# A nanobody against a cysteine methyltransferase

The target is a cysteine methyltransferase from Micrococcales, possibly a single domain of that protein. The site is a helical surface with adjoining loops, together with a segment near the N-terminus rich in arginine and tryptophan. The binder is a nanobody of 122 residues.

Target sequence: MRTRRWRWTLSTDTTTHTDPTLETAPERQRLRAAVVKTMRSVPAGRVATYGDIAEAVGIGARQAGRLVAQESDSGPWWRIVYADGTAAHCHGGTAPELLRSEGVGFRRQRVDMTRFRIGA

Starting nanobody: QVQLQESGGGLVQAGGSLRLSCAASGNIRRIAAMGWYRQAPGKEREFVASIYWFGGTDYADSVKGRFTISRDNAKNTVYLQMNSLKPEDTAVYYCAVDLLGGGPGVDGVDYWGQGTQVTVSS

In silico complex, binder last:
Amino acid sequence: MRTRRWRWTLSTDTTTHTDPTLETAPERQRLRAAVVKTMRSVPAGRVATYGDIAEAVGIGARQAGRLVAQESDSGPWWRIVYADGTAAHCHGGTAPELLRSEGVGFRRQRVDMTRFRIGA
Amino acid sequence: QVQLQESGGGLVQAGGSLRLSCAASGNIRRIAAMGWYRQAPGKEREFVASIYWFGGTDYADSVKGRFTISRDNAKNTVYLQMNSLKPEDTAVYYCAVDLLGGGPGVDGVDYWGQGTQVTVSS
Repeated sequence: MRTRRWRWTLSTDTTTHTDPTLETAPERQRLRAAVVKTMRSVPAGRVATYGDIAEAVGIGARQAGRLVAQESDSGPWWRIVYADGTAAHCHGGTAPELLRSEGVGFRRQRVDMTRFRIGA
Repeated sequence: QVQLQESGGGLVQAGGSLRLSCAASGNIRRIAAMGWYRQAPGKEREFVASIYWFGGTDYADSVKGRFTISRDNAKNTVYLQMNSLKPEDTAVYYCAVDLLGGGPGVDGVDYWGQGTQVTVSS
């Protein structure tokens, strides 16, 4: 069996979340999934900020940061950076090496956000 | 409800090209991914290509280098440019959409198109 990559599977659930202050267990799972999907959507050679993730999902930036960290084994966590271009600190500080291997450029030890942030 | 309208299928000689389109309409909010699956007679539906919210793409190994997925966000439309077509690409091609707030899983399709036939003759 080949190793699974992130790919779509069938879903028929049409329920949506509307209020993060009244989260239920199914709503927490939807927020996790939305964060993972959004993180996976960042192409190699580009970065997004935790704020970009937060805006896409409709949550606060601190919550987006916690969910990206919790789901780091489910997507390209190294492509999610702080607003100033600082790479993620987790996984032994390996994010800069992963980003450089994807062709992401740095200035003063931070990602060059003017060139490599999604939408730049 | 989201409606998907595929177009661009047809009959083409081996080595030829086709461009599929899929326009999404209705109550669309945030599209996590749009893409294409295909199903040949007697086979299971298989993944072909997808494009994600921030522009990342993914392709089945069998189509890499020959097929290119792209989108027009203003029109909520995804395109599949199929070059160097082979008889084994013959299938019904289905548009698929996954919404960010749709299902509880990280991988899933919320809506399917009706399919468009692609036939590649030798």

Every structure and outcome described here is computed, and none is measured. Residues are numbered sequentially along each chain, without an antibody numbering scheme. Each mutant is made from, and compared with, the best design so far, called the template. All edits are in the binder.

## The three loops at the site

At the start, the binder's CDR1 loop reaches target Glu55 and Ala56, CDR2 gathers around target Ser41, and CDR3 lies along the helix bearing target Lys37.

The first mutant has methionine in place of Val97 and arginine in place of Gly102, both in CDR3. Val97 has no lasting target contact, and Gly102 grazes target Arg30. The mutant scores far below the template, and no reliable binding pose emerges. A new positive charge may be unwelcome on this basic surface, though either edit could be responsible.

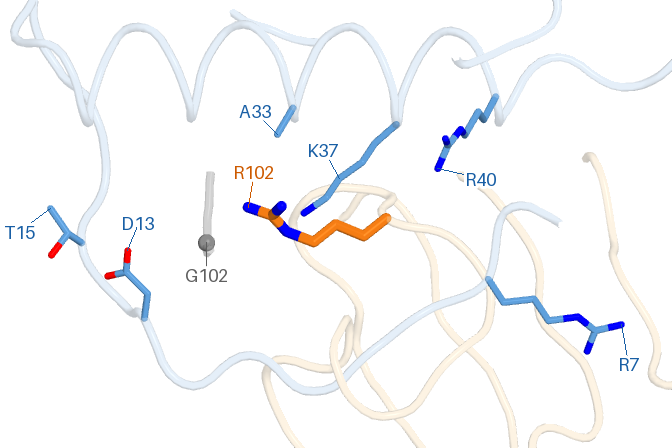
Arginine in place of Gly102, laid onto the template's pose near target Arg7, Lys37 and Arg40, with the old side chain gray, the new one orange and target residues blue. Here and below, any dashes link polar atoms that lie close in one sampled model; the description keeps to bonds found in a majority of the models.

Next comes alanine in place of Gly56, a CDR2 residue whose backbone hydrogen-bonds to that of target Ser41. This mutant scores far below the template and has no dependable pose. Glycine permits backbone angles that other residues resist, which may matter in the loop as it stands.

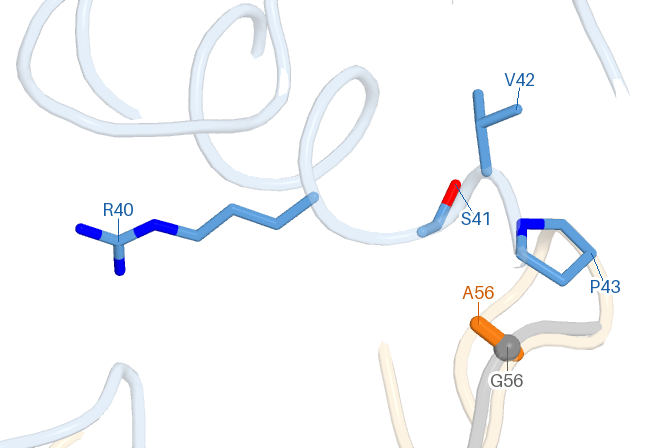
Alanine in place of Gly56, laid onto the template's pose beside target Arg40, Ser41, Val42 and Pro43.

Phenylalanine in place of Trp53 is paired with leucine in place of Gly103. The tryptophan, in CDR2, rests against target Ala56, while the CDR3 glycine brushes target Arg30. The pair scores far below the template. With the pose uncertain, contacts cannot explain the loss.

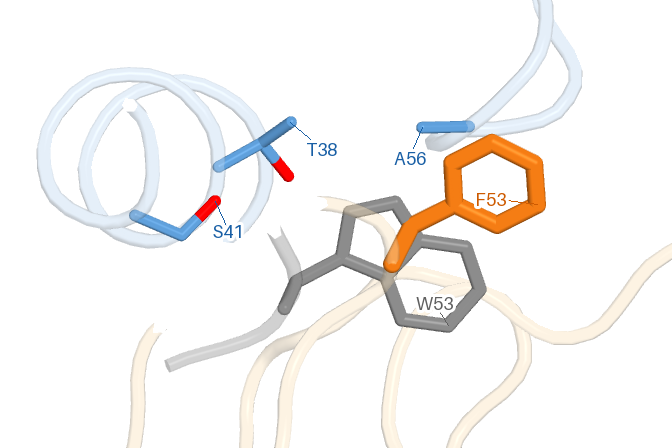
Phenylalanine in place of Trp53, with target Thr38, Ser41 and Ala56.

Another mutant carries phenylalanine in place of Ala33 in CDR1 and serine in place of Gly105 in CDR3. The old residues make faint contacts, the alanine with target Trp8 and the glycine with target Ala33 and Lys37. It scores far below the template, without a settled pose. Crowding is plausible, since both edits enlarge small residues near the target.

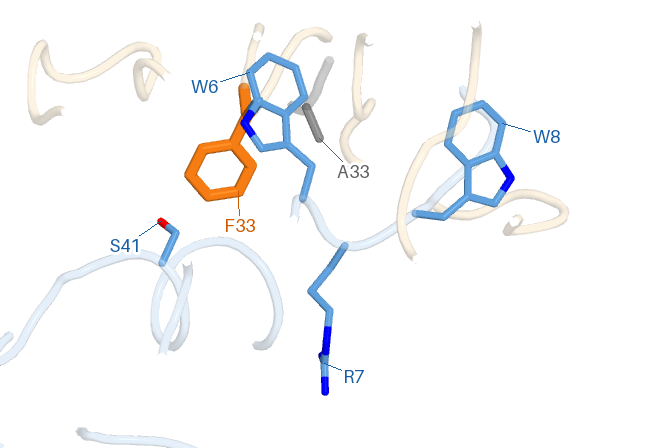
Phenylalanine in place of the binder's Ala33, with target Trp6, Arg7, Trp8 and Ser41.

## CDR3 and the Lys37 helix

Threonine in place of Gly103 alters, by itself, a residue that only skims target Arg30. The mutant scores above the template and replaces it. The pose shifts, and Thr103 now lightly touches target Lys37. So faint a contact explains little; the branched side chain may instead restrict a flexible loop.

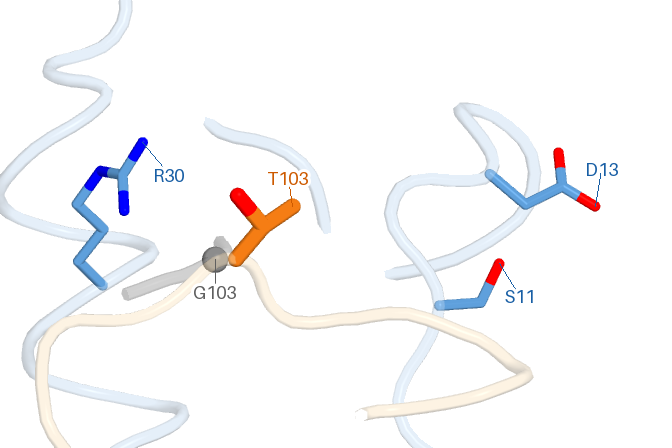
Threonine in place of Gly103, with target Ser11, Asp13 and Arg30.

Two aromatic edits follow in CDR3: phenylalanine in place of Asp98 and tryptophan in place of Leu100. In this template, Asp98 lies against target Trp6 and forms a salt bridge with target Lys37, while Leu100 meets target Ala56. The result scores far below the template, and its placement is unreliable. One or both rings may be too bulky for the middle of the interface.

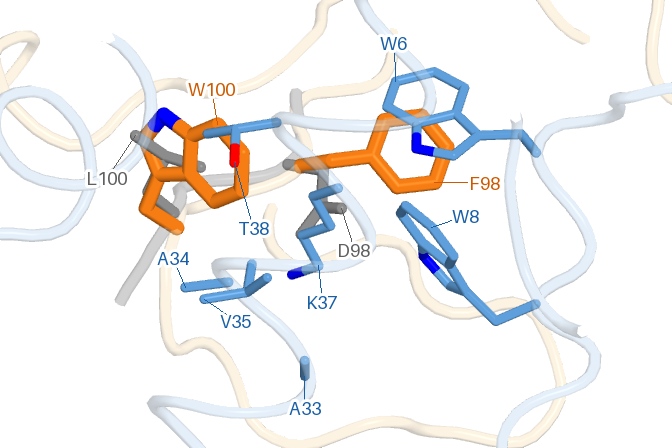
Phenylalanine in place of Asp98 and tryptophan in place of Leu100, laid onto the template's pose near target Trp6, Trp8, Ala34, Lys37 and Thr38.

## The edges of CDR2 and CDR3

Threonine in place of Gly55 adds a side chain where CDR2 just reaches target Ser41 and Pro43. The mutant scores far below the template, with no trustworthy pose. Branching next to the backbone may strain this version of the turn.

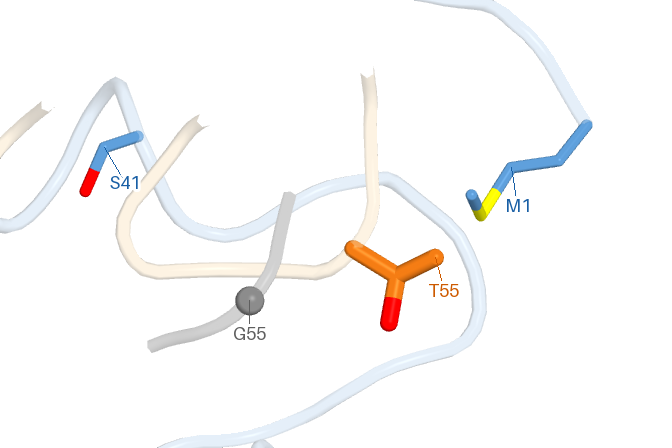
Threonine in place of Gly55, with target Met1 and Ser41.

In CDR3, alanine in place of Gly102 comes with arginine in place of Val106. The old residues graze target Arg30 and Arg7, respectively. This mutant scores below the template. In its shifted pose, Ala102 still brushes target Arg30 and Arg106 brushes target Arg5, while the binder's Tyr52 and Val109 gain contacts with target Trp8 and Trp6, respectively. Repulsion between arginines could outweigh those gains, although neither edit is tested alone.

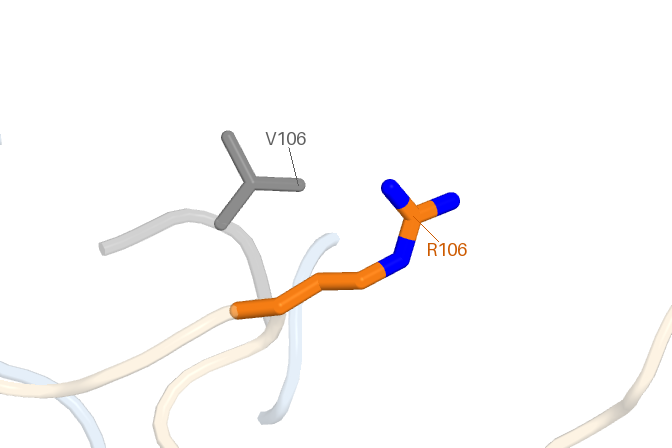
Arginine in place of Val106, with the template laid onto the mutant's pose and no target residue near enough to draw.

Phenylalanine in place of Tyr59 removes a hydroxyl from a CDR2 residue in marginal contact with target Arg5. The mutant scores about level with the template, which is retained. Phe59 has no persistent target contact, and the binder's Tyr52 picks up target Trp8. The hydroxyl appears dispensable.

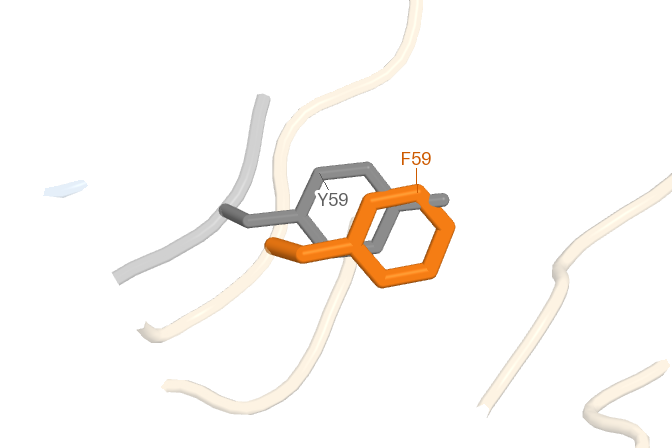
Phenylalanine in place of Tyr59, with no target residue near enough to draw.

## The CDR2 turn at Ser41

Alanine in place of Gly56 returns, now alongside Thr103, with the glycine still bonded backbone to backbone with target Ser41. Again it scores far below the template and yields no credible pose. The change in CDR3 evidently does not help this turn accept a methyl group.

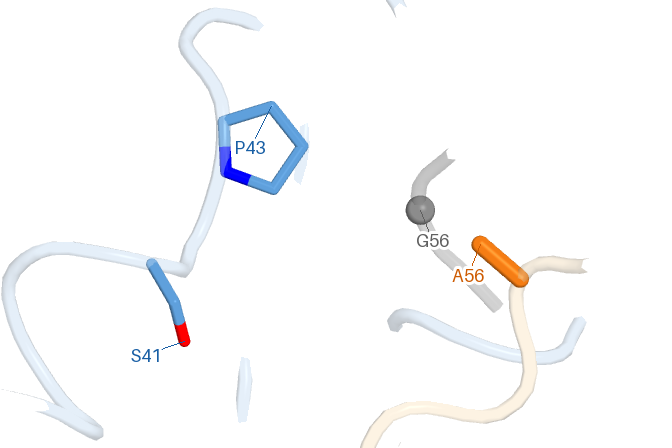
Alanine in place of Gly56, with target Ser41 and Pro43.

Serine in place of Gly55 is combined with tyrosine in place of Gly108, in CDR3. The first glycine skims target Ser41 and Pro43, the second target Trp6 and Trp8. The combination scores far below the template, leaving the pose unresolved. Lost flexibility or added bulk could be the cause, at either position.

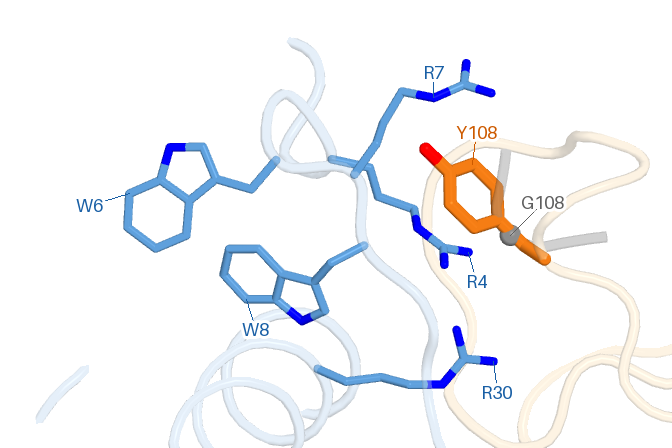
Tyrosine in place of Gly108, with target Arg4, Trp6, Arg7, Trp8 and Arg30.

The next mutant has isoleucine in place of Trp53, which leans on target Ala56, and phenylalanine in place of Tyr59, which grazes target Arg5. It scores above the template, and both edits are carried forward. Ile53 only brushes target Ser41 and Ala56, and Phe59 has no steady partner. As the pose shifts, the binder's Ala32 and Ala33 settle against target Trp8, its Tyr52 hydrogen-bonds to the backbone of target Arg7, and its Phe54 loses a backbone hydrogen bond to target Ser41. Because Phe59 alone makes little difference on the same template, isoleucine probably drives the gain, perhaps by letting the loops reseat.

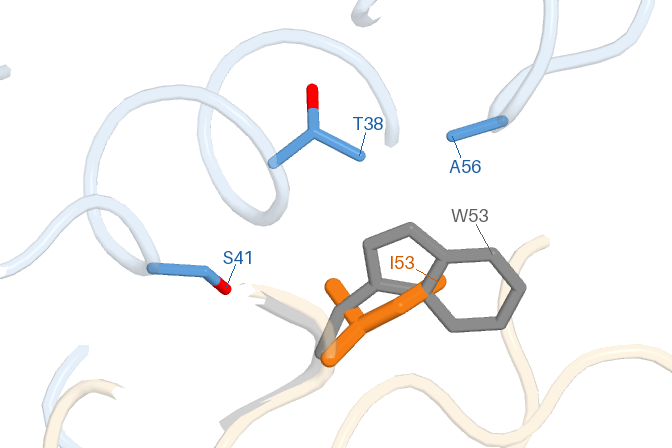
Isoleucine in place of Trp53, with target Thr38, Ser41 and Ala56.

Both glycines of the turn now change, with phenylalanine in place of Gly55 and glutamine in place of Gly56. Gly55 touches target Ser41 and Pro43 lightly, and Gly56 holds the backbone bond to Ser41. The mutant scores roughly the same as the template, so neither edit is kept. Phe55 makes the same faint contacts, while Gln56 keeps the bond and lies against target Ser41 and Pro43. The binder's Phe54 regains its hydrogen bond, but its Tyr52 leaves target Trp6 and its Thr57 loses a backbone bond to target Arg7. Gains and losses may cancel. Neither position strictly requires glycine, possibly because Ile53 has changed how the turn sits.

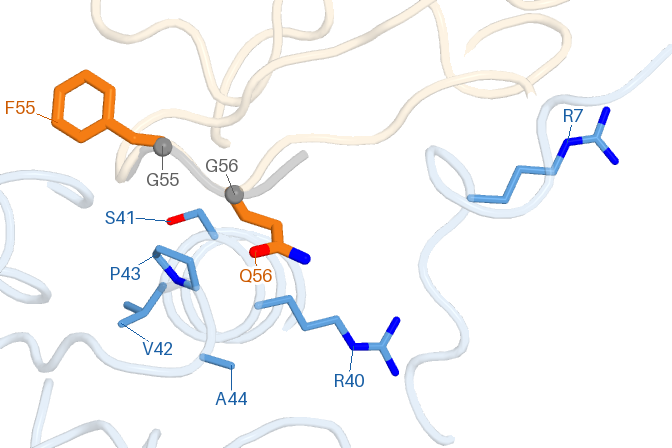
Phenylalanine in place of Gly55 and glutamine in place of Gly56, with target Arg7, Arg40, Ser41, Val42 and Pro43.

## Around Trp8 and Lys37

Alanine in place of Gly56 now accompanies methionine in place of Asp98. The glycine has its backbone bond to target Ser41. The aspartate contacts target Trp6 and Trp8, hydrogen-bonds to Trp8 and forms the salt bridge with Lys37. Together the edits score above the template, and this mutant takes over.

The binder's Ala56 preserves the backbone bond and nestles against target Ser41 and Pro43. Met98 lies against target Trp8 and Lys37, a reasonable fit for a flexible nonpolar chain, since lysine's stem is hydrocarbon. The pose shifts: the binder's Gly55 also bonds to the Ser41 backbone, its Asp58 pairs with target Arg5, and its Ala32 moves from target Trp8 to Lys37, while its Tyr37 and Tyr52 leave target Trp6. Neither edit can claim the gain alone, but the cost of alanine at position 56 evidently depends on the surrounding sequence.

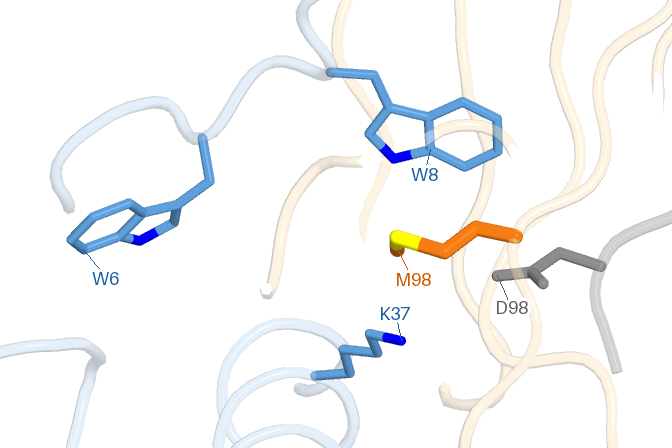
Methionine in place of Asp98, with target Trp6, Trp8 and Lys37.

Methionine in place of Gly35, in CDR1, is joined by glycine in place of Pro104, in CDR3. Gly35 grazes target Trp8, and Pro104 rests on target Gln29. This mutant scores above the template and becomes the new one. Neither new residue touches the target consistently. The pose moves again, bringing the binder's Ile31 and Met34 onto target Trp8 and its Ile53 onto target Trp6, while Met98 leaves Trp8 and the Asp58 salt bridge disappears. The benefit is probably indirect, through internal packing or a freer CDR3.

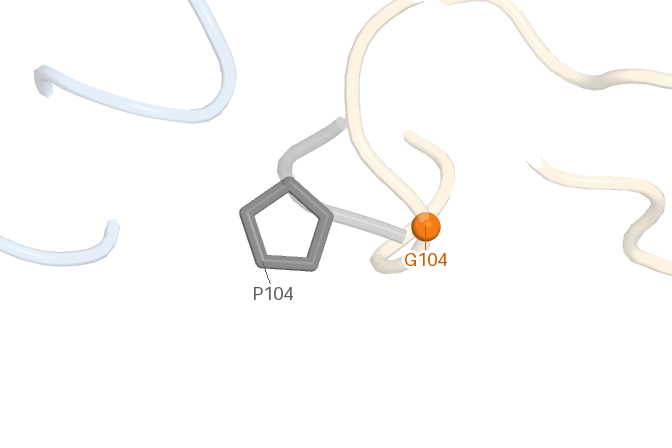
Glycine in place of Pro104, with the earlier binder laid onto the mutant's pose and no target residue near enough to draw.

## The assembled interface

That last mutant is the best overall. It carries Met35, Ile53, Ala56, Phe59, Met98, Thr103 and Gly104, scores far above the starting design, and has a confidently predicted interface.

Final nanobody: QVQLQESGGGLVQAGGSLRLSCAASGNIRRIAAMMWYRQAPGKEREFVASIYIFGATDFADSVKGRFTISRDNAKNTVYLQMNSLKPEDTAVYYCAVMLLGGTGGVDGVDYWGQGTQVTVSS

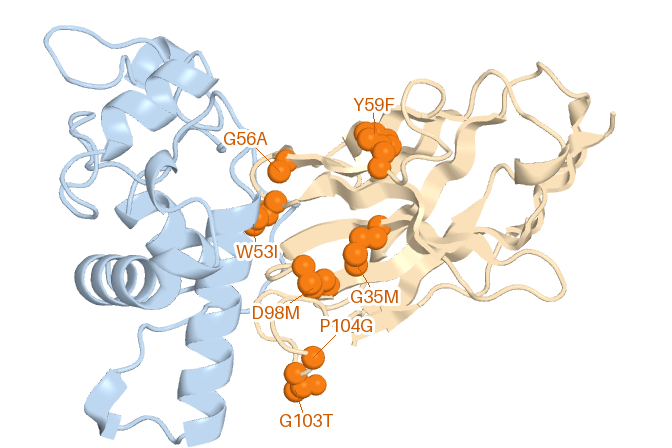
The final complex, with the target pale blue, the binder pale orange and side chains that differ from the start as orange spheres.

The predictions favor an aromatic anchor at binder position 54, where phenylalanine lies among target Trp6, Thr38, Ser41, Val42, Ala48, Asp52, Ala56 and Ile118. Beside it, positions 55 and 56 offer backbone hydrogen bonds to target Ser41. The binder's nonpolar Ile31, Met34 and Ile53 cover the target's Trp8 and Trp6, and its framework residues Arg71, Asn73, Ala74 and Asn76 hydrogen-bond along target Arg5 to Thr9. The binder's Arg30 donates hydrogen bonds to the backbone of target Glu55 and Ala56. Of these residues, only 53, 55 and 56 are varied, so the others are supported by their modelled contacts alone.

In CDR3, the models favor aliphatic side chains at 98, 100 and 106 against the target's helices, backbone hydrogen bonds from 99, 100 and 105 to target Lys37, and an acidic residue at 107 opposite target Arg40. Threonine at 103 is the one edit that improves the prediction by itself.

Added arginines in CDR3 and large rings at 33, 98, 100 or 108 appear best avoided, although each is seen only in a paired edit. The predictions also disfavor replacing Gly55 or Gly56 while Trp53 is present; side chains there are tolerated only in later designs that carry isoleucine at 53.